# Antibody substitutions at a helical face of N-acetylmuramoyl-L-alanine amidase

The target was N-acetylmuramoyl-L-alanine amidase from Enterobacteriaceae, an enzyme that cleaves cell-wall peptidoglycan; the sequence may represent one domain. The site was a mostly helical surface with adjoining loops. The binder was an antibody Fv, with its heavy chain (HC) and light chain (LC) each numbered sequentially. All structures and binding outcomes here came from computation, and none was measured.

Target: MPRLNRQIQALIPLAKDIIARYHIKPENVVAHADIAPQRKDDPGPLFPWQQLAQQGIGAWPDAQRVNFYLAGRAPHTPVETASLLELLARYGYDVKPDMTPREQRRVIMAFQMHFRPTLYNGEADAETQAIAEALLEKYGQD

Starting design: VH: QVQLQESGPGLVAPSQSLSITCTVSGFELKFRNMNWVRQPPGKGLEWLGMILRSGAVLYNSALKSRLSISKDNSKSQVFLKMNSLHTDDTARYYCARSRARGIAYWGQGTTLTVSS VL: DIVLTQSPASLSASVGETVTITCRASGNIGNLDAWYQQKQGKSPQLLVYYADNPADGVPSRFSGSGSGTQYSLKINSLQPEDFGSYYCQHSSSPQVTFGGGTKLEIK

Backbone model:
């Protein structure tokens, strides 16, 4: 924890400088697992994406919009995997046609490690879908 | 090209039920959220509900006891059903697709008149 | 449930004028305000989402602003095609609500 906090503190001014110089949109501030979910897991579920977003670094969904899209369902209520994967593809995750169930779980797990790190089991559920909906609403292109 | 077409009965007696169908094309209904909105003659817009891509439905709380929204993804159809019609339910009924932000694609609407 | 009060209900203005339409929410809606234009006999069209973001293809003379409970749509240099009705809208859980509308008429 202390070493990770120092690394994050050093990261913040560097990341802000790069974002400002290259006009990087919040949704384009991503990690290796977000880009290459089949091969990489870094930086993992403990990386402080929410705290970084509060500093203007990267994307984070609005909680009230997640609650709206949850639509009164229990968070772990199953949803159709194809429907969730389409949302993740529109957001920018690498979703290919004809992925195996394992490949599908890897994409979902990468998304969860970033935006729902409390449970990154790779299962398509209502809360994961609601988070994806909220992100597309806030940052997506139509 | 995105198209939405509402089809309904036109005229219905009070106390009866309404069924309106929205047929869509140019996109797959399984991947999009859909709204129903109505507009009484000379009055403003009233949101009726939204069916999410998952099939979950959010309803206008004032009308929830009388409304049912469903869909058939394979037929590209969204359905609005409303029971116990009153003359105040006379309106133009729209189906509309949400974009990521806002309700951007609207059908032309279909008029329902509730009259004896 | 959050109620939107739109004012004025009706407004007369000349081509070339600048007008502002306001929307007051009965509770904080954050940036979840949107604006729609509806011309006579036509379907509504999205103008502004997320309080101040113009929709694709919307002329730059339309701008939204506001936060919390107070929101505005400003139309600079009115054109003949801008006359019609305008609606604000919010999406707070679990409801979507429209304002009562503002009819913008040529003077």
């Amino acid at each position: 924890m202390p070493r990770l906090n120092r690394q994050i503190q050093a990261l913040i001014p560097l990341a802000k400088d790069i974002i400002a110089r290259y006009h990087i949109k919040p949704e384009n501030v991503v990690a290796h697992a977000d880009i290459a979910p089949q091969r990489k897991d870094d930086p993992g579920p403990l990386f402080p994406w929410q705290q970084l977003a509060q500093q203007g670094i990267g994307a984070w969904p609005d909680a009230q919009r997640v609650n709206f899209y949850l639509a009164g369902r229990a968070p772990h209520t199953p949803v159709e995997t194809a429907s969730l994967l389409e949302l993740l593809a529109r957001y920018g995750y690498d979703v290919k046609p004809d992925m195996t169930p394992r490949e599908q779980r890897r994409v979902i797990m990468a998304f969860q490690m970033h935006f729902r790190p409390t449970l990154y089991n790779g299962e398509a559920d209502a809360e994961t879908q609601a988070i994806a909906e909220a992100l597309l609403e806030k940052y997506g292109q139509d | 090209q995105v198209q939405l077409q509402e089809s309904g009965p036109g005229l219905v007696a009070p106390s009866q039920s309404l069924s309106i169908t929205c047929t869509v094309s140019g996109f797959e209904l399984k991947f999009r959220n859909m709204n129903w909105v109505r507009q009484p003659p000379g009055k403003g817009l009233e949101w009726l509900g939204m069916i999410l891509r998952s099939g979950a439905v959010l309803y206008n709380s004032a009308l929830k006891s009388r409304l049912s929204i469903s869909k058939d993804n394979s037929k590209s159809q969204v359905f609005l059903k409303m029971n116990s019609l009153h003359t105040d339910d006379t309106a133009r009924y729209y189906c509309a697709r949400s974009r990521a932000r806002g309700i951007a694609y609207w059908g032309q609407g279909t008029t329902l008149t509730v009259s004896s | 449930d959050i109620v939107l009060t739109q004012s004025p209900a009706s407004l007369s203005a000349s081509v070339g004028e600048t007008v502002t339409i306001t929307c007051r929410a009965s509770g904080n809606i954050g940036n979840l305000d949107a604006w729609y234009q509806q011309k006579q006999g036509k379907s509504p069209q999205l103008l502004v989402y997320y309080a101040d973001n113009p929709a694709d293809g919307v002329p730059s003379r339309f701008s939204g602003s506001g936060s919390g409970t107070q929101y505005s749509l400003k139309i600079n240099s009115l054109q003949p095609e801008d006359f019609g009705s305008y609606y604000c809208q919010h999406s707070s859980s679990p409801q979507v609500t429209f304002g009562g509308g503002t009819k913008l008429e040529i003077k």

Initially, CDR-H2 and CDR-L3 shared a hydrophobic patch at target F68 and Y69, while CDR-H3 lay against target E137 and D142. Each trial modified the working design, the best so far, and was compared with it.

## The CDR-H3 side and neighboring loops

Trial 1 made HC A100R, where alanine had formed a backbone hydrogen bond to target D142. Predicted affinity was higher, and the substitution was kept. The arginine only grazed target E137, but HC R101 gained a salt bridge to target D62 and packed against the like-charged target R65. The benefit may therefore have come through its neighbor.

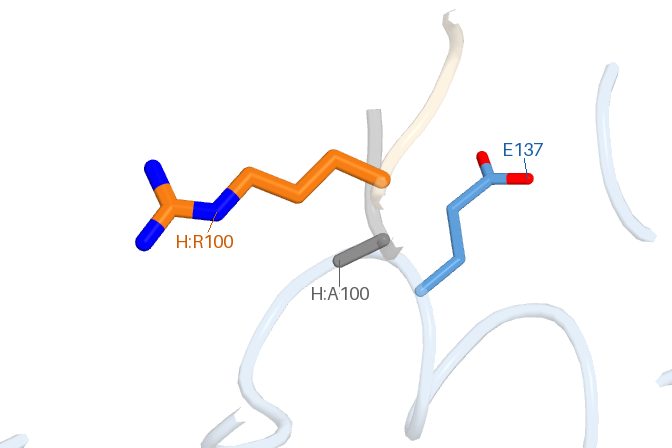
HC A100R near target E137, with the old binder overlaid on the new pose (old side chain gray, new orange, target blue). The close-ups each come from a single predicted structure, whose polar contacts are dashed; some don't hold up in repeat predictions, and the text doesn't count them.

In trial 2, LC L32F replaced a leucine resting on target R65. The variant ranked better and became the working design. The phenylalanine had no steady target contact in this model, leaving the gain unexplained.

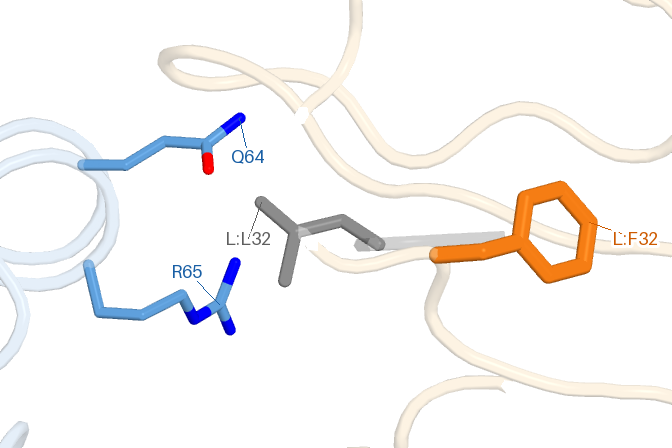
LC L32F with target Q64 and R65.

Trial 3 combined HC R53S, R97G, R100Q and R101T. HC R53 had packed on target L87 and paired with E133, near R90; HC R101 had paired with target D62 and E137; the other two arginines made glancing contacts. Predicted affinity was about the same, and nothing was kept. The pose shifted and those salt bridges vanished, while HC F31 packed on target E86 and HC N33 hydrogen-bonded to target Y69, possibly compensating.

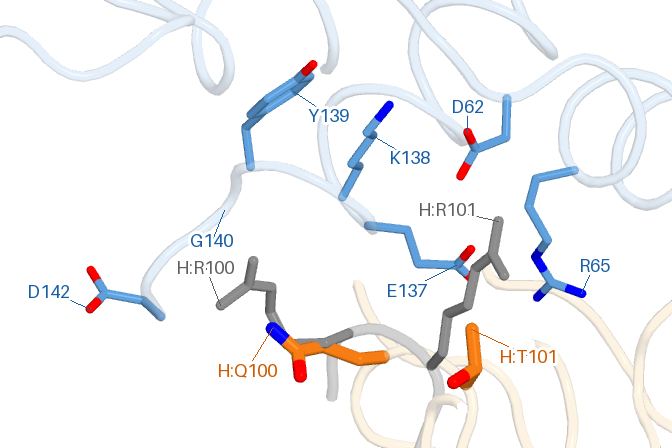
HC R101T and R100Q with target D62, R65, E137 and D142.

Trial 4 introduced HC L52I and R101K with LC D33Q and S91T. HC L52 had packed on target Y69, HC R101 held its salt bridges, LC D33 had no steady contact, and LC S91 engaged target R65 and F68. The ranking hardly moved, so the working design stood. Isoleucine retained Y69 and added E133, and threonine bonded to R65 through the backbone. Lysine lost the salt bridges, again suggesting they were dispensable.

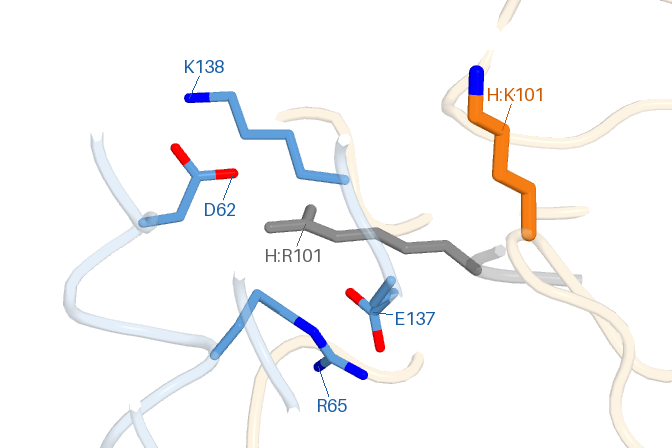
HC R101K with target D62, R65, E137 and K138.

## Around target Q64, R65 and F68

Trial 5 tested HC V57P, at a CDR-H2 position without steady target contact. The modelled interaction got weaker, and valine stayed. Proline brushed target A71, and across the interface LC S93 lost its hold on target N67. Other variants lost that hold harmlessly, so proline's backbone restriction seemed a likelier cause.

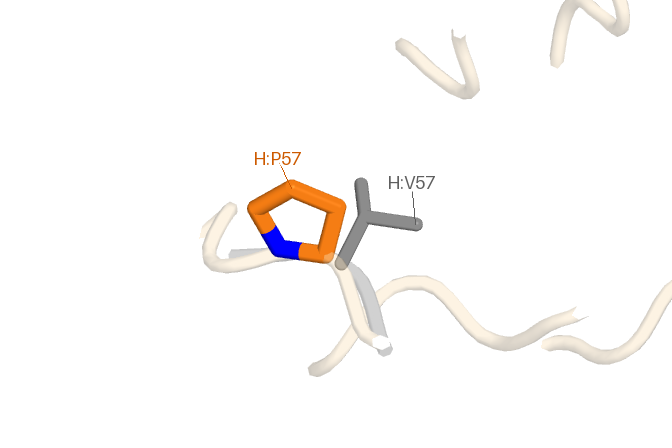
HC V57P, with no target residue near enough to draw.

Trial 6 made LC Y50R, H90Y and S91N. Only the serine had steadily touched the target, at R65 and F68. Predicted affinity was essentially unchanged, and the set was dropped. LC Y90 hydrogen-bonded to target Q64 and LC N91 made a backbone bond to R65, while LC R50 found no partner. A backbone bond could explain why position 91 tolerated both threonine and asparagine.

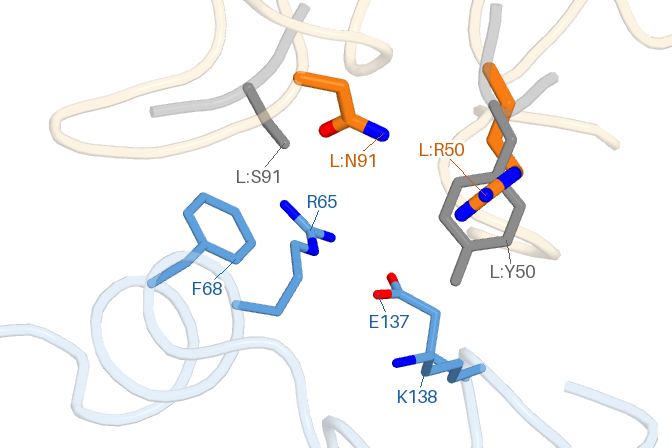
LC S91N and Y50R with target R65, F68, E137 and K138.

Trial 7 joined HC N33H and R101K to LC I29V and V96L. The original residues had, respectively, hydrogen-bonded to target E133, paired with D62 and E137, grazed Q64 and packed on F68. The variant ranked about equally and was set aside. Histidine packed on target Y69 and leucine kept F68, while lysine and valine made no steady contact. Gains and losses may have balanced.

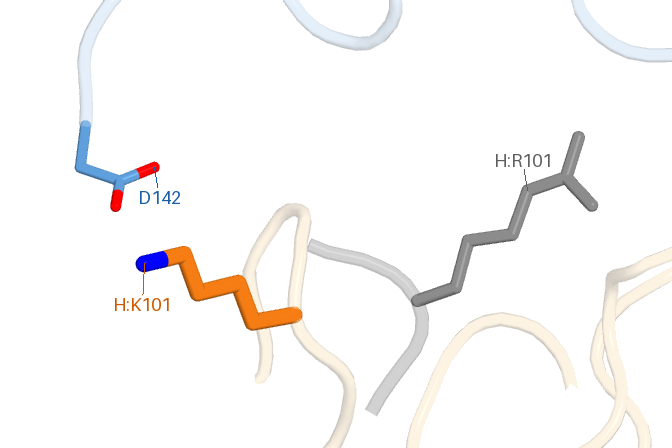
HC R101K near target D142, with the old binder overlaid on the new pose.

In trial 8, LC P94F replaced a CDR-L3 proline lightly touching target F68 and A71. Predicted affinity was far lower, and proline was retained. The Fv took a different pose, with the phenylalanine against target L85, E86 and V95. Proline probably shaped the loop, or the larger ring did not fit beside F68.

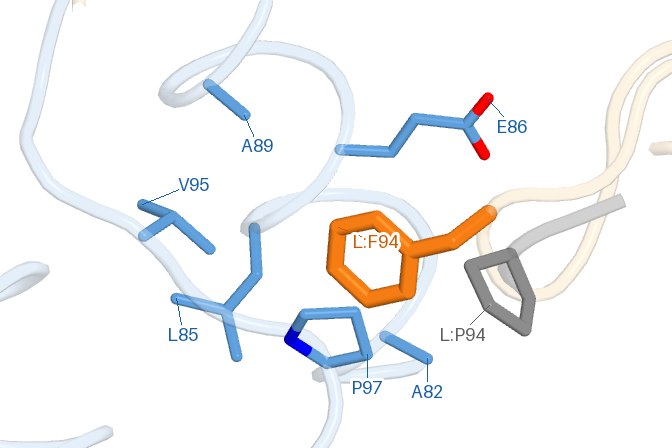
LC P94F with target L85, E86 and V95, the old binder overlaid on the new pose.

## CDR-H1 and CDR-L3

Trial 9 made HC K30Y, at a lysine that formed a salt bridge with target E86. It ranked worse and was discarded. Tyrosine packed on target S83 and hydrogen-bonded to its backbone, which apparently did not make up for the lost charge pair.

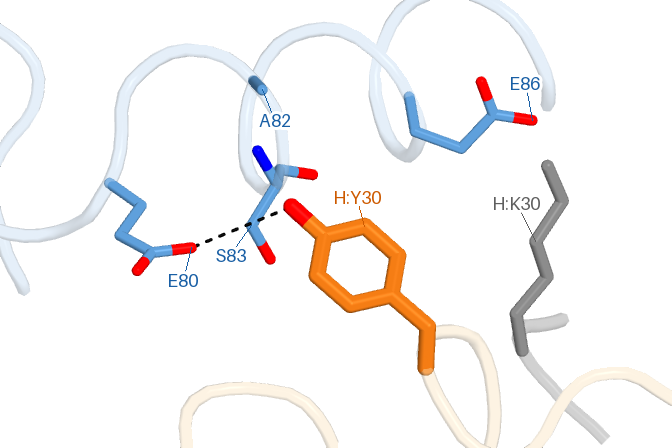
HC K30Y with target S83 and E86.

Trial 10 combined HC N33H with LC D33L and S92W. The asparagine had hydrogen-bonded to target E133, the aspartate lacked steady contact, and the serine skimmed target F68. The modelled interaction got stronger, and all three were carried forward. Histidine packed on target Y69, leucine remained out of contact, and tryptophan packed on Q64 with a backbone bond to R65. HC R101 lost its bridge to target D62. The broad indole ring was a plausible contributor, but no substitution was tested alone.

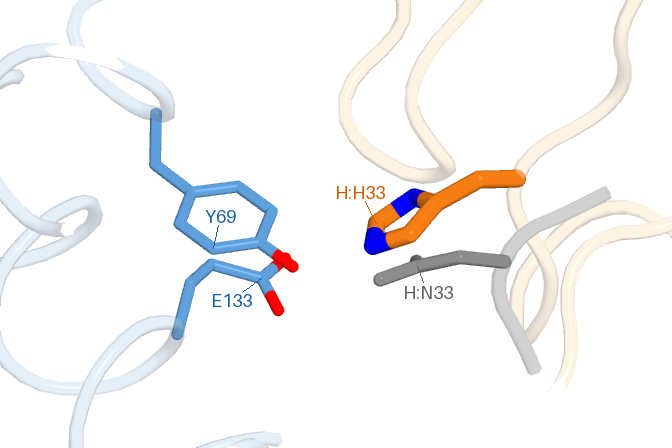
HC N33H with target Y69 and E133.

Trial 11 tested LC S93K, where serine lay at the edge of target F68. Predicted affinity stayed level, and serine remained. Lysine made the same marginal contact, its charge apparently finding no partner.

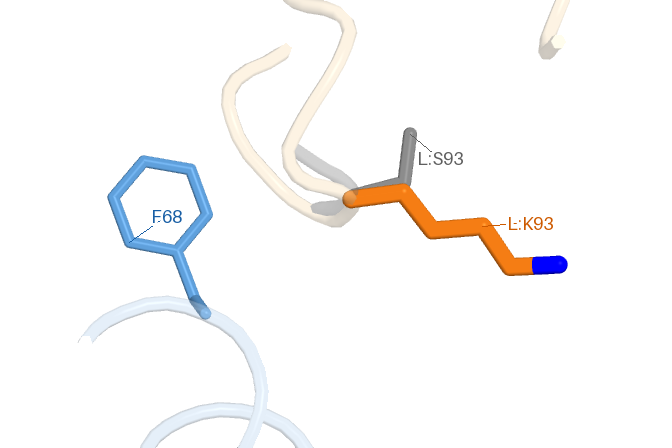
LC S93K beside target F68.

In trial 12, HC F31K replaced a ring packed on target E86. The variant ranked much the same and was not adopted. Lysine sat near the like-charged target R90, while HC R53 gained a salt bridge to target D142; these effects may have offset each other.

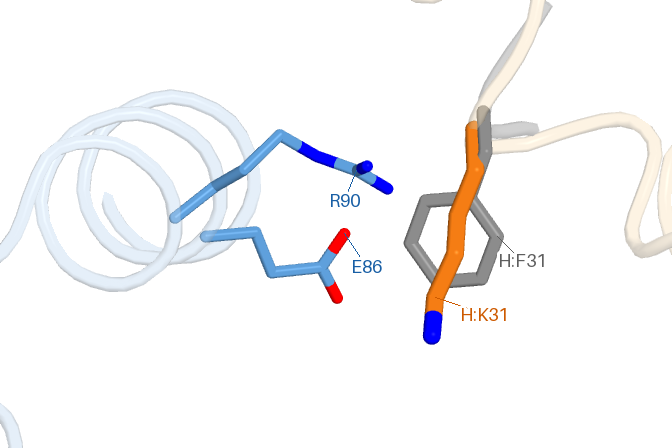
HC F31K with target E86 and R90.

## The F68–Y69 patch and its borders

Trial 13 made HC L52F, R99K and R101S with LC S93P. The old residues had touched target Y69, D142, E137 and, lightly, F68, respectively. Predicted affinity was lower, and the set was rejected. Phenylalanine spread across target F68, Y69 and A71, proline packed on Q64 and F68, and lysine and serine kept their predecessors' partners. However, HC L58 lost target A71 and LC W92 lost its backbone bond to R65. Crowding or loop strain was possible, though no single substitution could be blamed.

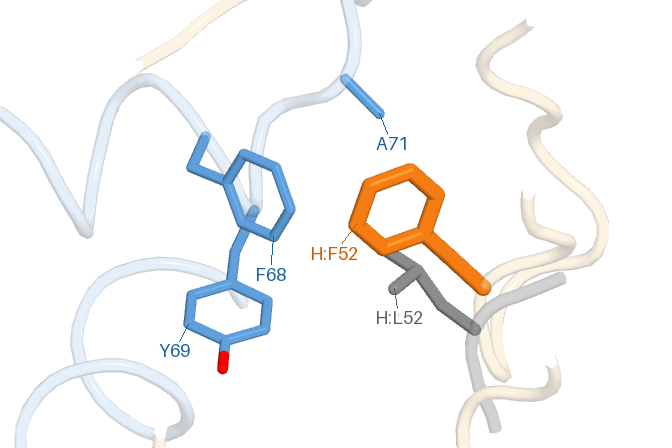
HC L52F with target F68, Y69 and A71.

Trial 14 tested HC L58F, at a leucine packed on target F68 and A71. The modelled interaction held steady, and leucine stayed. Phenylalanine covered the same residues while LC V96 lost F68 and several polar contacts rearranged. Either hydrophobic side chain seemed adequate here.

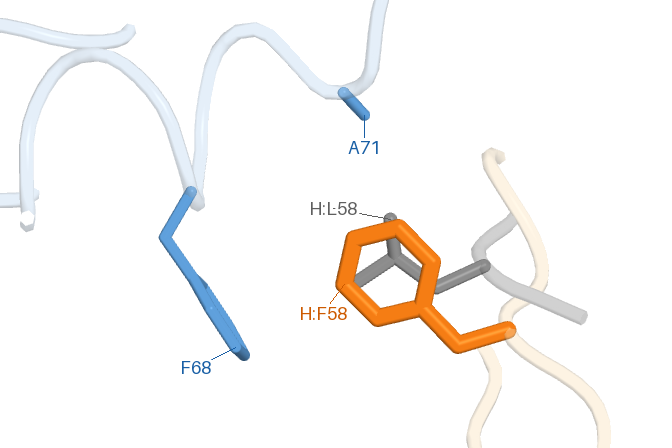
HC L58F with target F68 and A71.

Trial 15 introduced HC L52S, L58D and R101S with LC S91Q. The leucines had covered target F68, Y69 and A71, the arginine had engaged E137, and the serine had made a backbone bond to R65. The variant ranked far worse and was discarded. No reliable pose emerged, so new contacts could not be assigned. Putting polar and charged groups against the hydrophobic patch was a likely cause, although the substitutions were not separated.

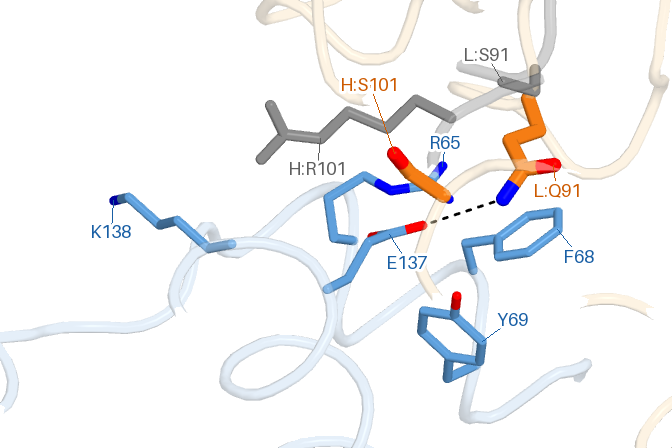
LC S91Q and HC R101S with target R65, F68, Y69 and E137.

Trial 16 made LC F32W, where phenylalanine by then packed on target R65 and E137. Predicted affinity showed no clear change, so phenylalanine was kept. Tryptophan touched the same pair while HC R101 lost its packing on E137, suggesting that the larger ring added little.

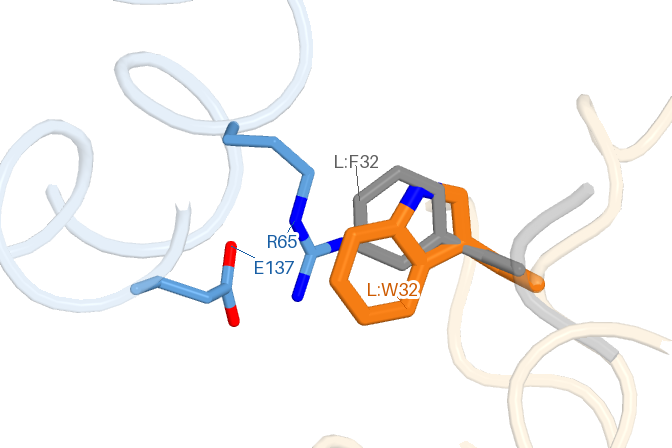
LC F32W with target R65 and E137.

Trial 17 combined HC F31R, S54Y and R101K with LC G30N. HC F31 had packed on target E86, HC S54 had grazed R73 and Q129, HC R101 had engaged E137, and LC G30 had no steady contact. The variant ranked better, and all four were kept. Tyrosine packed among target R73, L87, Q129 and E133 and hydrogen-bonded to the Y69 backbone. Arginine paired with E86 and packed on R90 despite their like charge; lysine stayed on E137, and asparagine made no steady contact. HC H33 also gained a bond to target E133. The tyrosine's fit and the new salt bridge were plausible contributors, but neither was isolated.

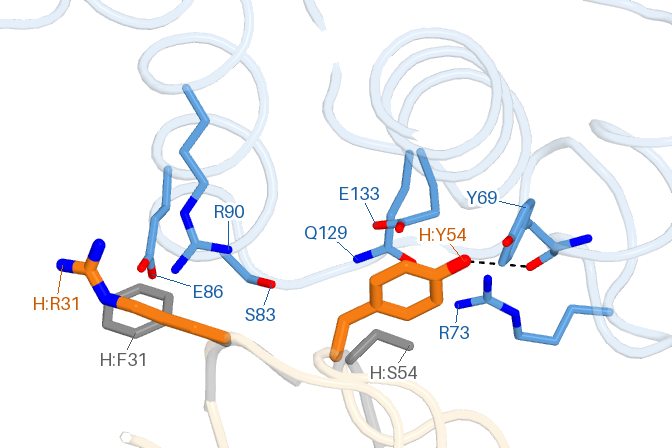
HC S54Y and F31R with target Y69, R73, E86, R90, Q129 and E133.

## The assembled interface

Trial 17 gave the best design overall, which ranked far better than the start and had a confidently predicted interface. It carried HC F31R, N33H, S54Y, A100R and R101K, and LC G30N, L32F, D33L and S92W.

Final design: VH: QVQLQESGPGLVAPSQSLSITCTVSGFELKRRHMNWVRQPPGKGLEWLGMILRYGAVLYNSALKSRLSISKDNSKSQVFLKMNSLHTDDTARYYCARSRRKGIAYWGQGTTLTVSS VL: DIVLTQSPASLSASVGETVTITCRASGNINNFLAWYQQKQGKSPQLLVYYADNPADGVPSRFSGSGSGTQYSLKINSLQPEDFGSYYCQHSWSPQVTFGGGTKLEIK

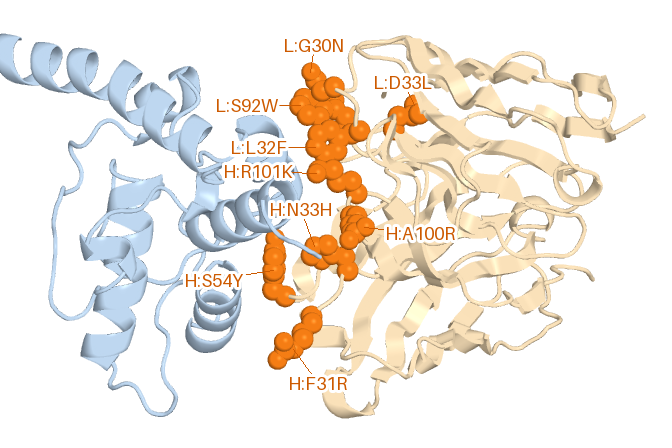
The final complex, with the target pale blue, the binder pale orange and side chains differing from the start as orange spheres.

The predictions favored hydrophobic cover for target F68, Y69 and A71, supplied by HC M50, L52 and L58 and LC P94 and V96. Around this core they favored aromatic rings: LC F32 and W92 by target R65, HC H33 by Y69 and E133, and HC Y54 between R73 and Q129. LC 91 and 92 added backbone bonds to R65.

Basic side chains suited the acidic border, with HC K30 and R31 toward target E86, HC R53 at E133, and HC 99–101 along E137 and D142, although the salt bridges of HC 53 and 101 appeared dispensable. Further bulk at HC 58 or LC 32 brought no predicted gain. The predictions disfavored phenylalanine at LC 94, proline at HC 57 and tyrosine at HC 30. Less certainly, since they came in combinations, they also disfavored phenylalanine at HC 52 and polar replacements for HC L52 and L58.